The target is the transcriptional coactivator p15 (PC4) C-terminal domain-containing protein from Leptospirillum sp. Group III.

Target sequence: MNDLQQKASELRSTLPKTGGGTAPVDQGIRLATFQRPEGELRLTWNTYEGRPYIRFQLWSKGEDGSFWPVKGQGFTIKIKELPDLAEGVSRALDMALKETASNPPTPRSSFEGTDLF

Starting minibinder: MSDDDDDDELIALALALIEIFVIVLKEKGHEKAEEAEKMLEKMKKEFKSGKITKETKIRILKKYLEYMQKIAKKM

Predicted starting complex, target first:
Amino acid sequence: MNDLQQKASELRSTLPKTGGGTAPVDQGIRLATFQRPEGELRLTWNTYEGRPYIRFQLWSKGEDGSFWPVKGQGFTIKIKELPDLAEGVSRALDMALKETASNPPTPRSSFEGTDLF
Amino acid sequence: MSDDDDDDELIALALALIEIFVIVLKEKGHEKAEEAEKMLEKMKKEFKSGKITKETKIRILKKYLEYMQKIAKKM
Repeated sequence: MNDLQQKASELRSTLPKTGGGTAPVDQGIRLATFQRPEGELRLTWNTYEGRPYIRFQLWSKGEDGSFWPVKGQGFTIKIKELPDLAEGVSRALDMALKETASNPPTPRSSFEGTDLF
Repeated sequence: MSDDDDDDELIALALALIEIFVIVLKEKGHEKAEEAEKMLEKMKKEFKSGKITKETKIRILKKYLEYMQKIAKKM
């Protein structure tokens, strides 16, 4: 009894993120996770007082592997803003396609009149 | 290290946006919700197959985002 309790206490003191404070539970539904140098950027579906919203929030990874939200490194997107966000992402997709199409050589004399069409 | 990693994050973001729109349609009881959900699941399955290029993934995502934007303007 005391030996196990003592071992658990010592482990908690060497891993304070597990024992010292309760690692916060991400209440949102995880939609995407983007890797970052010291943690991850989470995109979640959330509800506050019956109103849904989307959140991007940076979470830092502690030495024990637990994650903690980084204050000031997150923002909310309202559901009514989703059409504008989708337009921005669609434009980013277009730019990615243009970079692919522009990878072919670009000879100034050969392509300006004939094109590759 | 390359444009591939950036494209992967953009693809993941676009997929998440489509999923968000499906969730919104389902919560509102929209008549298109079931169709949209089936399209999303088919897309996820194809993307995991490894049989399509990133360029093809991007073209598919753009098409479905345009579809979702059209529906969203009515909400």

All structures and changes in binding here come from computation, not from experiment.

The first step makes L10V and V24P in the binder's first helix, and this binder is predicted to fall far short of the starting design, our initial reference. Originally, L10 lies against target A92 and L93, and V24 against target W45 and I79. The variant cannot be placed reliably on the target. Proline lacks a backbone amide hydrogen and may disrupt the helix, but the shorter side chain at 10 could also contribute.

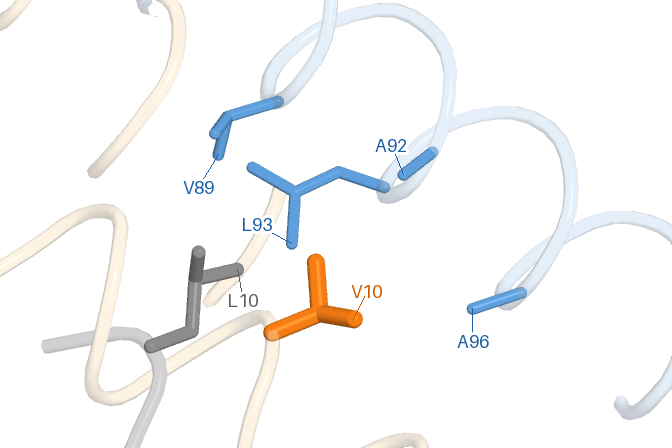
Binder L10V beside target V89, A92, L93 and A96, with the old side chain in gray, the new in orange and target residues in blue. In every panel, a dashed line is a polar contact in that particular model; a bond that most other predictions lack is treated as absent in the text.

If the binder is instead given L13I and I20W, it will likely bind much worse. In the first helix, L13 reaches target F34, F56 and V89, whereas isoleucine keeps only F34. Binder I20 sits among target L31, W45, I54 and L82, and tryptophan trades L31 for Y53 and I79. The large ring may fit poorly, or the thinner packing at 13 may be the cost.

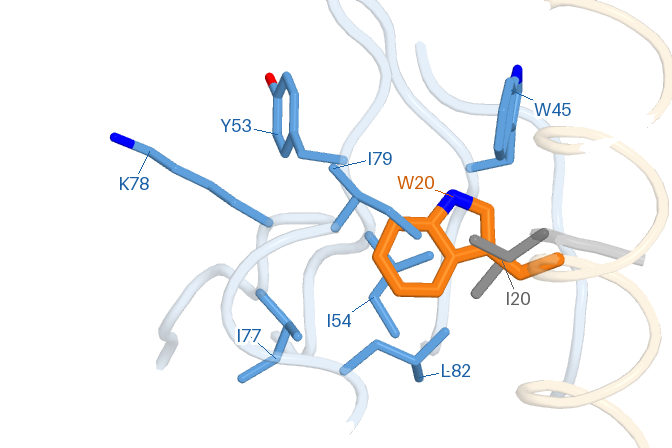
Binder I20W with target W45, Y53, I54, I79 and L82.

The next step pairs E9T in the first helix with L61I in the third, and the predicted consequence is a large loss of binding. Binder E9 rests on target F34 and forms a salt bridge with R36, in a target loop. Threonine keeps the F34 contact but has no charge to offer R36. At 61, isoleucine turns a glancing contact with target L93 into a firmer one, evidently without rescuing the design.

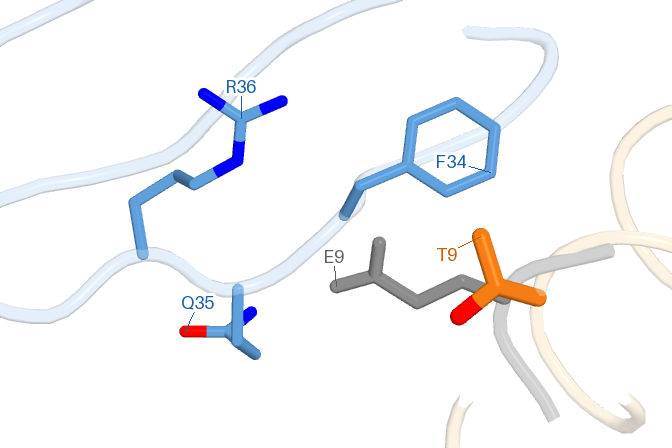
Binder E9T with target F34, Q35 and R36.

What E9D and L61I do to predicted binding is weaken it. Binder I61 again meets target L93, and D9 stays on F34, but the salt bridge with R36 disappears, probably because aspartate is one carbon too short. Binder F21 also loses target L82 and A86. Since this step and the previous one share L61I, the milder loss suggests that aspartate suits position 9 better than threonine does.

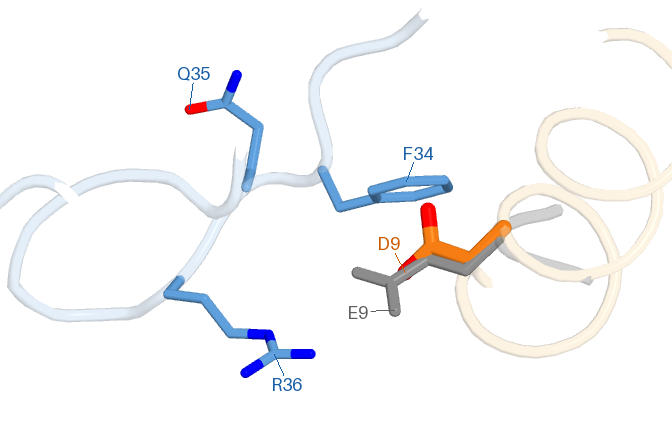
Binder E9D with target F34, Q35 and R36.

The A14W variant is predicted to bind the target far worse. Binder A14, in the first helix, only grazes V89 and L93 on the target's helix, and with tryptophan there is no dependable model of the complex. A light contact need not mean spare room: alanine may simply be small enough to let the helices approach.

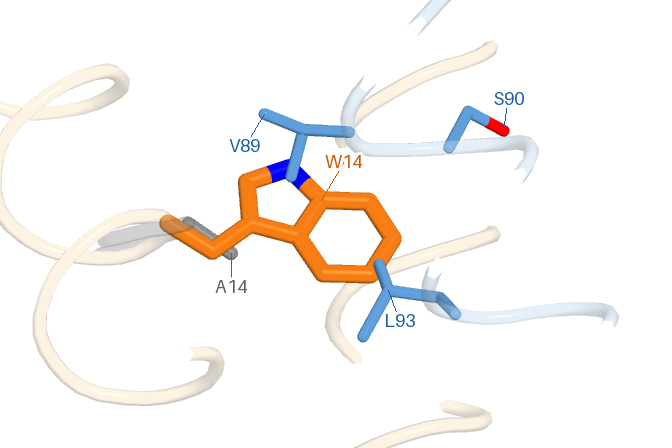
Binder A14W, laid onto the earlier design's pose, with target V89, S90 and L93.

There is reason to expect that A12K makes binding stronger. Binder A12 hardly reaches A32 and F34 on a target strand. Lysine lies along both and donates a hydrogen bond to the backbone of target T33. This single mutation likely works because lysine offers a long hydrocarbon stem for packing and a polar tip for the strand's backbone. A12K is carried forward in the new reference.

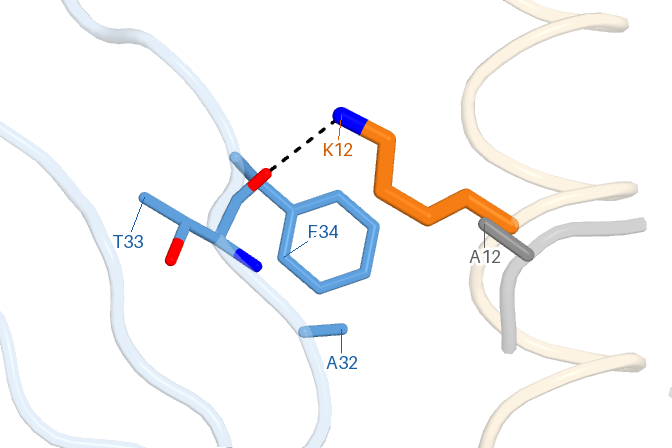
Binder A12K with target A32, T33 and F34.

The binder with E9M and L13Y is predicted to underperform this reference by a wide margin. In the reference, E9 pairs with target R36, and L13 nestles against F34 and V89. The variant yields no trustworthy pose, so we can only infer the cause. Methionine cannot form the salt bridge, and tyrosine brings bulk and a hydroxyl into a hydrophobic patch.

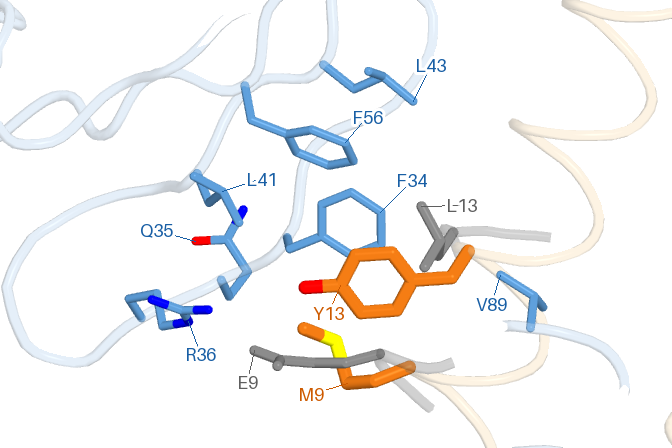
Binder L13Y and E9M with target F34, R36, L41, L43, F56 and V89.

Given I20F and I23V, the binder will likely bind much more weakly. Like tryptophan earlier, phenylalanine at 20 gives up target L31 and spreads toward Y53 and I79, here touching P52 as well. At 23, also in the first helix, valine keeps isoleucine's contact with target W45. Both aromatic residues tried at 20 accompany large losses, which suggests crowding, although neither is tested alone.

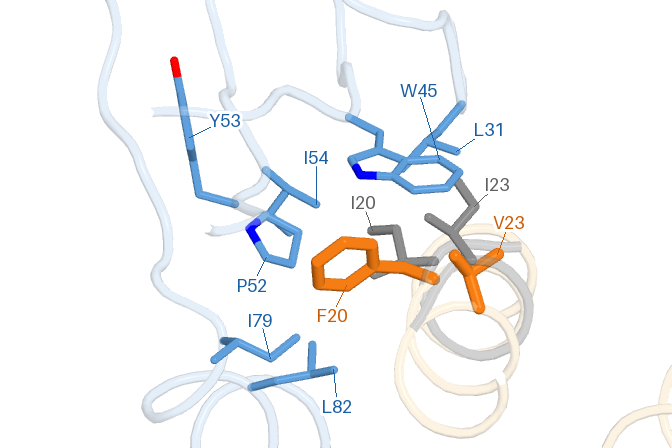
Binder I20F and I23V with target L31, W45, P52, Y53, I54, I79 and L82.

For E9Q with L10M, the computed consequence is a steep drop in binding. Methionine at 10 touches target A92 and L93, just as leucine does. Glutamine at 9 has glutamate's length and still rests on target F34, but it is neutral and the salt bridge to R36 is gone. With the earlier changes at 9, this suggests that both charge and reach matter, though M10 may share the blame.

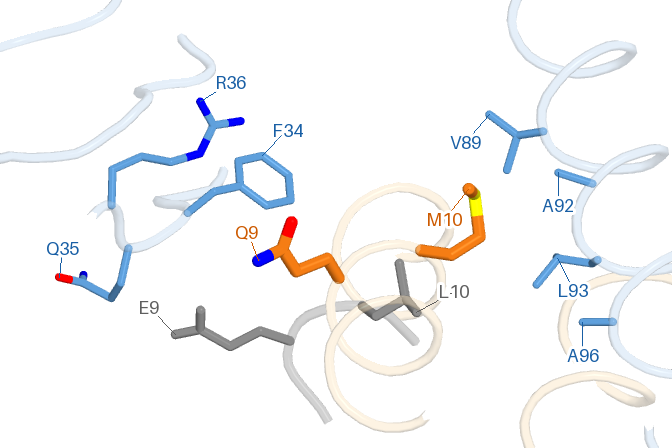
Binder L10M and E9Q with target F34, R36, A92 and L93.

The expected effect of L13M and I23T is to weaken binding. Methionine at 13 keeps target F34 but exchanges V89 for F56. Threonine at 23 still touches target W45, though with a smaller, more polar side chain. Either could be responsible, but leucine's shape may be particularly suited to spanning the target's strand at F34 and its helix at V89.

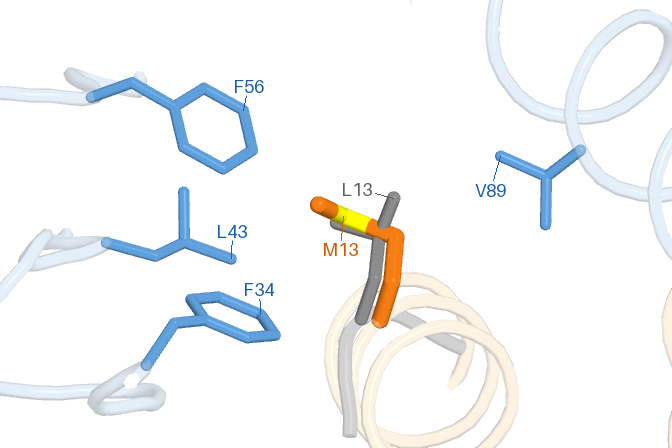
Binder L13M with target F34, L43, F56 and V89.

The V24H variant is predicted to bind about as well as the reference. Valine touches target W45 and I79, while histidine keeps only I79. This position in the first helix apparently tolerates a larger, more polar residue, and its contact with W45 seems dispensable. The reference keeps V24.

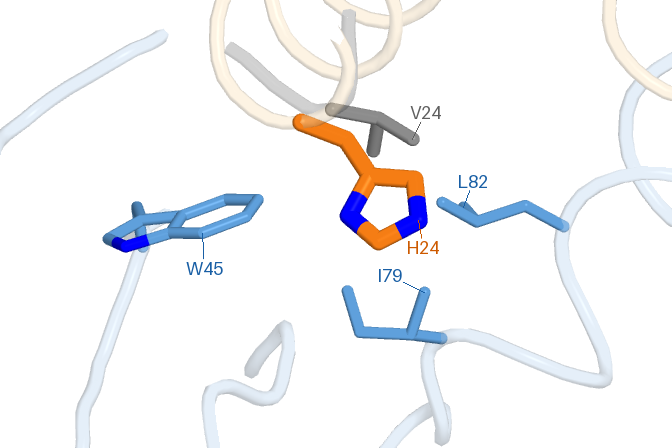
Binder V24H with target W45, I79 and L82.

We can expect I20A together with K54R to make binding stronger. Of isoleucine's target partners L31, W45, I54 and L82, alanine retains only W45. In the binder's third helix, K54 has no lasting contact, and arginine just brushes target A96. Elsewhere, binder L65 gains target A86, while K12 loses A32 and V24 loses I79. These contacts do not readily explain the gain. A smaller residue at 20 may let the binder settle better, but neither mutation is isolated. Both enter the reference.

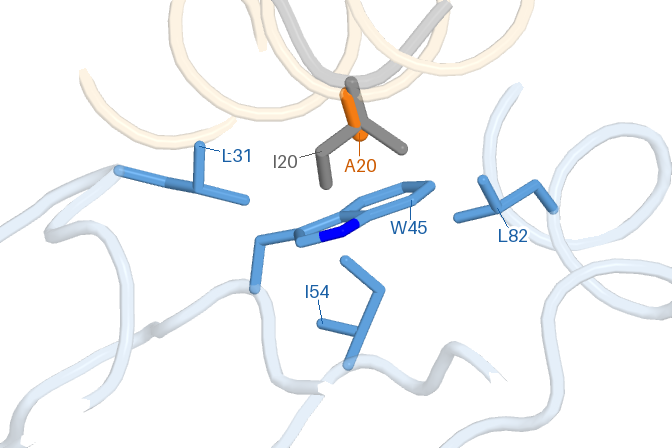
Binder I20A with target L31, W45, I54 and L82.

The binder with E55R is predicted to match the reference. Binder E55, in the third helix, lightly touches target L97 and T100. Arginine lies against L97 and A101 and forms hydrogen bonds with T100 and the L97 backbone. The added contacts bring no clear benefit, perhaps because ordering a flexible side chain and displacing water offset them. E55 stays.

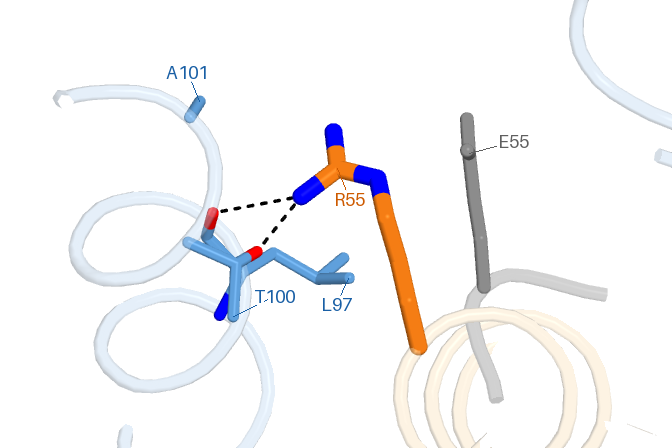
Binder E55R with target L97, T100 and A101.

If the binder receives A16V and A20D, it will likely bind far worse. In the first helix, valine at 16 adds target L43 to alanine's contact with L31. Aspartate at 20 touches target W45 and I54, placing a charge among hydrophobic side chains, where shedding water is costly. Meanwhile, binder F21 loses target L82 and A86, and E19 loses L31. The charge is a plausible cause, but valine's extra bulk could also matter.

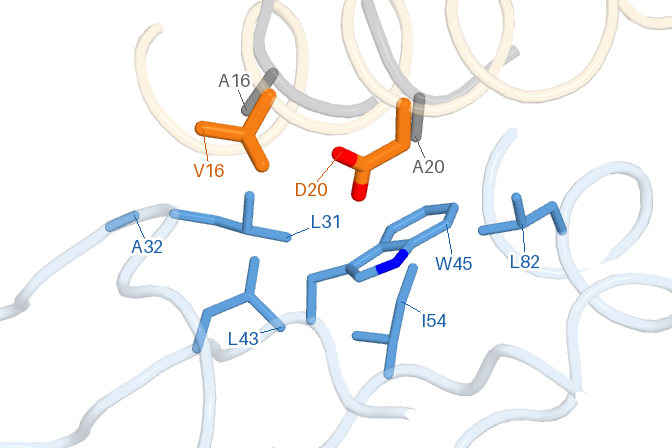
Binder A20D and A16V, with the old binder laid onto the new pose, beside target L31, L43, W45, I54 and L82.

The following step combines I58L and Q69I in the third helix, and the predicted consequence is a gain in binding. At 58, leucine keeps target L97 and shifts from L93 to A96. Binder Q69 touches target P83 and E87 and hydrogen-bonds to the P83 backbone; isoleucine gives up P83 and lies against A86 and E87. The first helix also gains contacts: L13 with target F56, A20 with L82, and F21 with P83. Better hydrophobic seating of the whole binder may explain the result, though we cannot divide the credit. Both mutations join the reference.

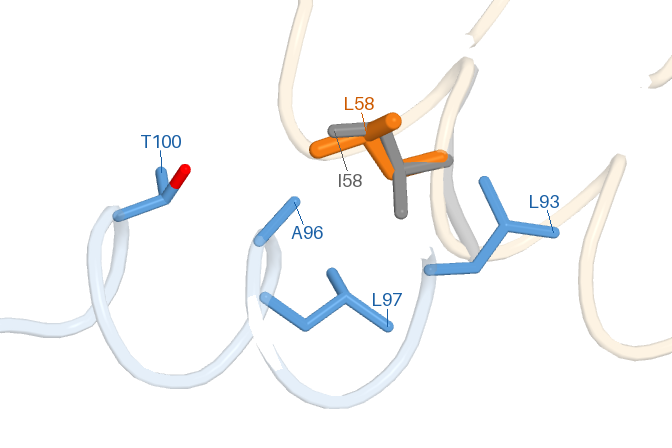
Binder I58L, with the old binder laid onto the new pose, beside target L93, A96, L97 and T100.

What F21L and L65F do, by prediction, is weaken binding. Binder F21 covers target L82, P83 and A86, whereas leucine reaches only L82. In the third helix, phenylalanine at 65 adds target L93 to leucine's A86, V89 and S90. However, binder L17 loses target A86, A20 loses L82, and K62 loses its hydrogen bond to S90. Moving bulk from one binder helix to the other may unsettle their fit around the target's helix.

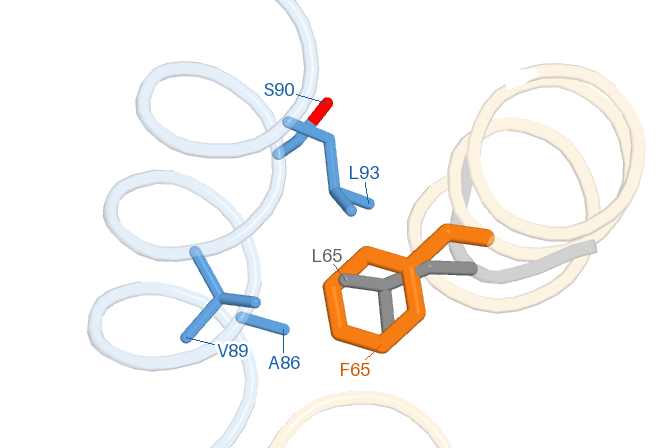
Binder L65F with target A86, V89, S90 and L93.

The variant with L10M and L58N is predicted to bind worse than the reference. Methionine at 10 keeps target A92 and L93 and adds V89. Asparagine at 58 keeps target L97 and trades A96 for L93, setting a polar amide against leucines. Nearby, binder L61 loses target L93, L65 loses A86, and K62 loses its hydrogen bond to S90. Position 58 probably prefers a hydrophobic residue, although L10M appears in an earlier weakened design too.

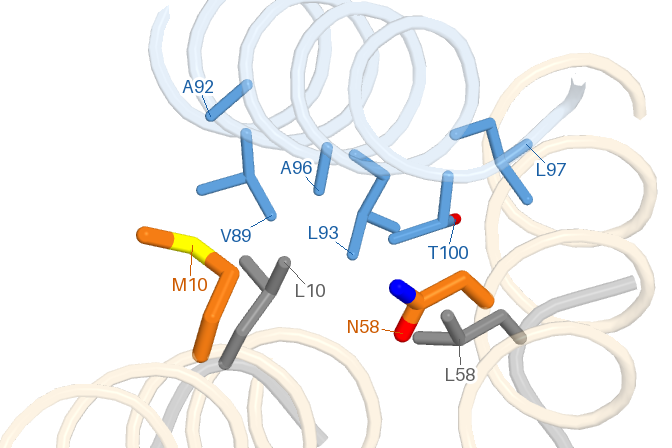
Binder L10M and L58N with target V89, A92, L93, A96, L97 and T100.

The best design overall carries A12K, I20A, K54R, I58L and Q69I. Its interface is modelled with confidence, and it is predicted to bind far better than the starting design.

Final sequence: MSDDDDDDELIKLALALIEAFVIVLKEKGHEKAEEAEKMLEKMKKEFKSGKITRETKLRILKKYLEYMIKIAKKM

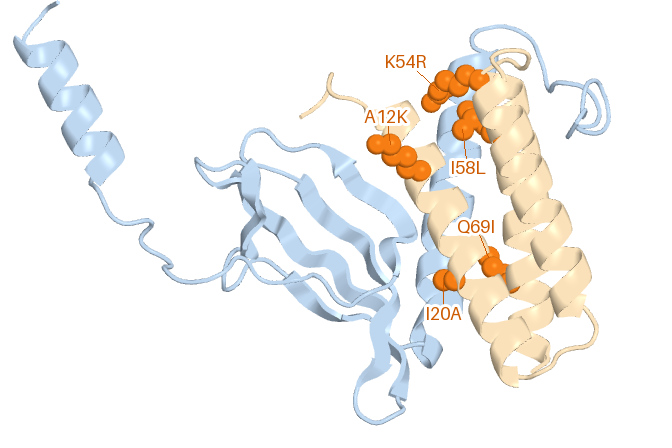
The final complex, with the target in pale blue, the binder in pale orange and side chains that differ from the start as orange spheres.

For this target, the predictions favor a close hydrophobic fit edged with well-placed charges. Toward the target's strands and loop, the binder does best with glutamate at 9 to reach R36, lysine at 12 for the T33 backbone, and leucine at 13 among F34, F56 and V89. Small alanines at 16 and 20 face target L31 and W45, respectively, with I23 also on W45.

Along the target's helix, the favored binder presents L10, L17, L58, L61, L65 and I69, with an aromatic F21 over target L82, P83 and A86. Binder K62 and K73 form salt bridges with target D94 and E87, though neither is varied. Positions 24 and 55 show some tolerance.

The predictions argue against replacing the binder's E9, adding bulk at 14, placing aromatic or charged residues at 20, introducing proline at 24, or making 58 polar. Most of these warnings rest on paired mutations and remain inferences. Throughout, how well a side chain fits appears to matter more than how many target residues it touches.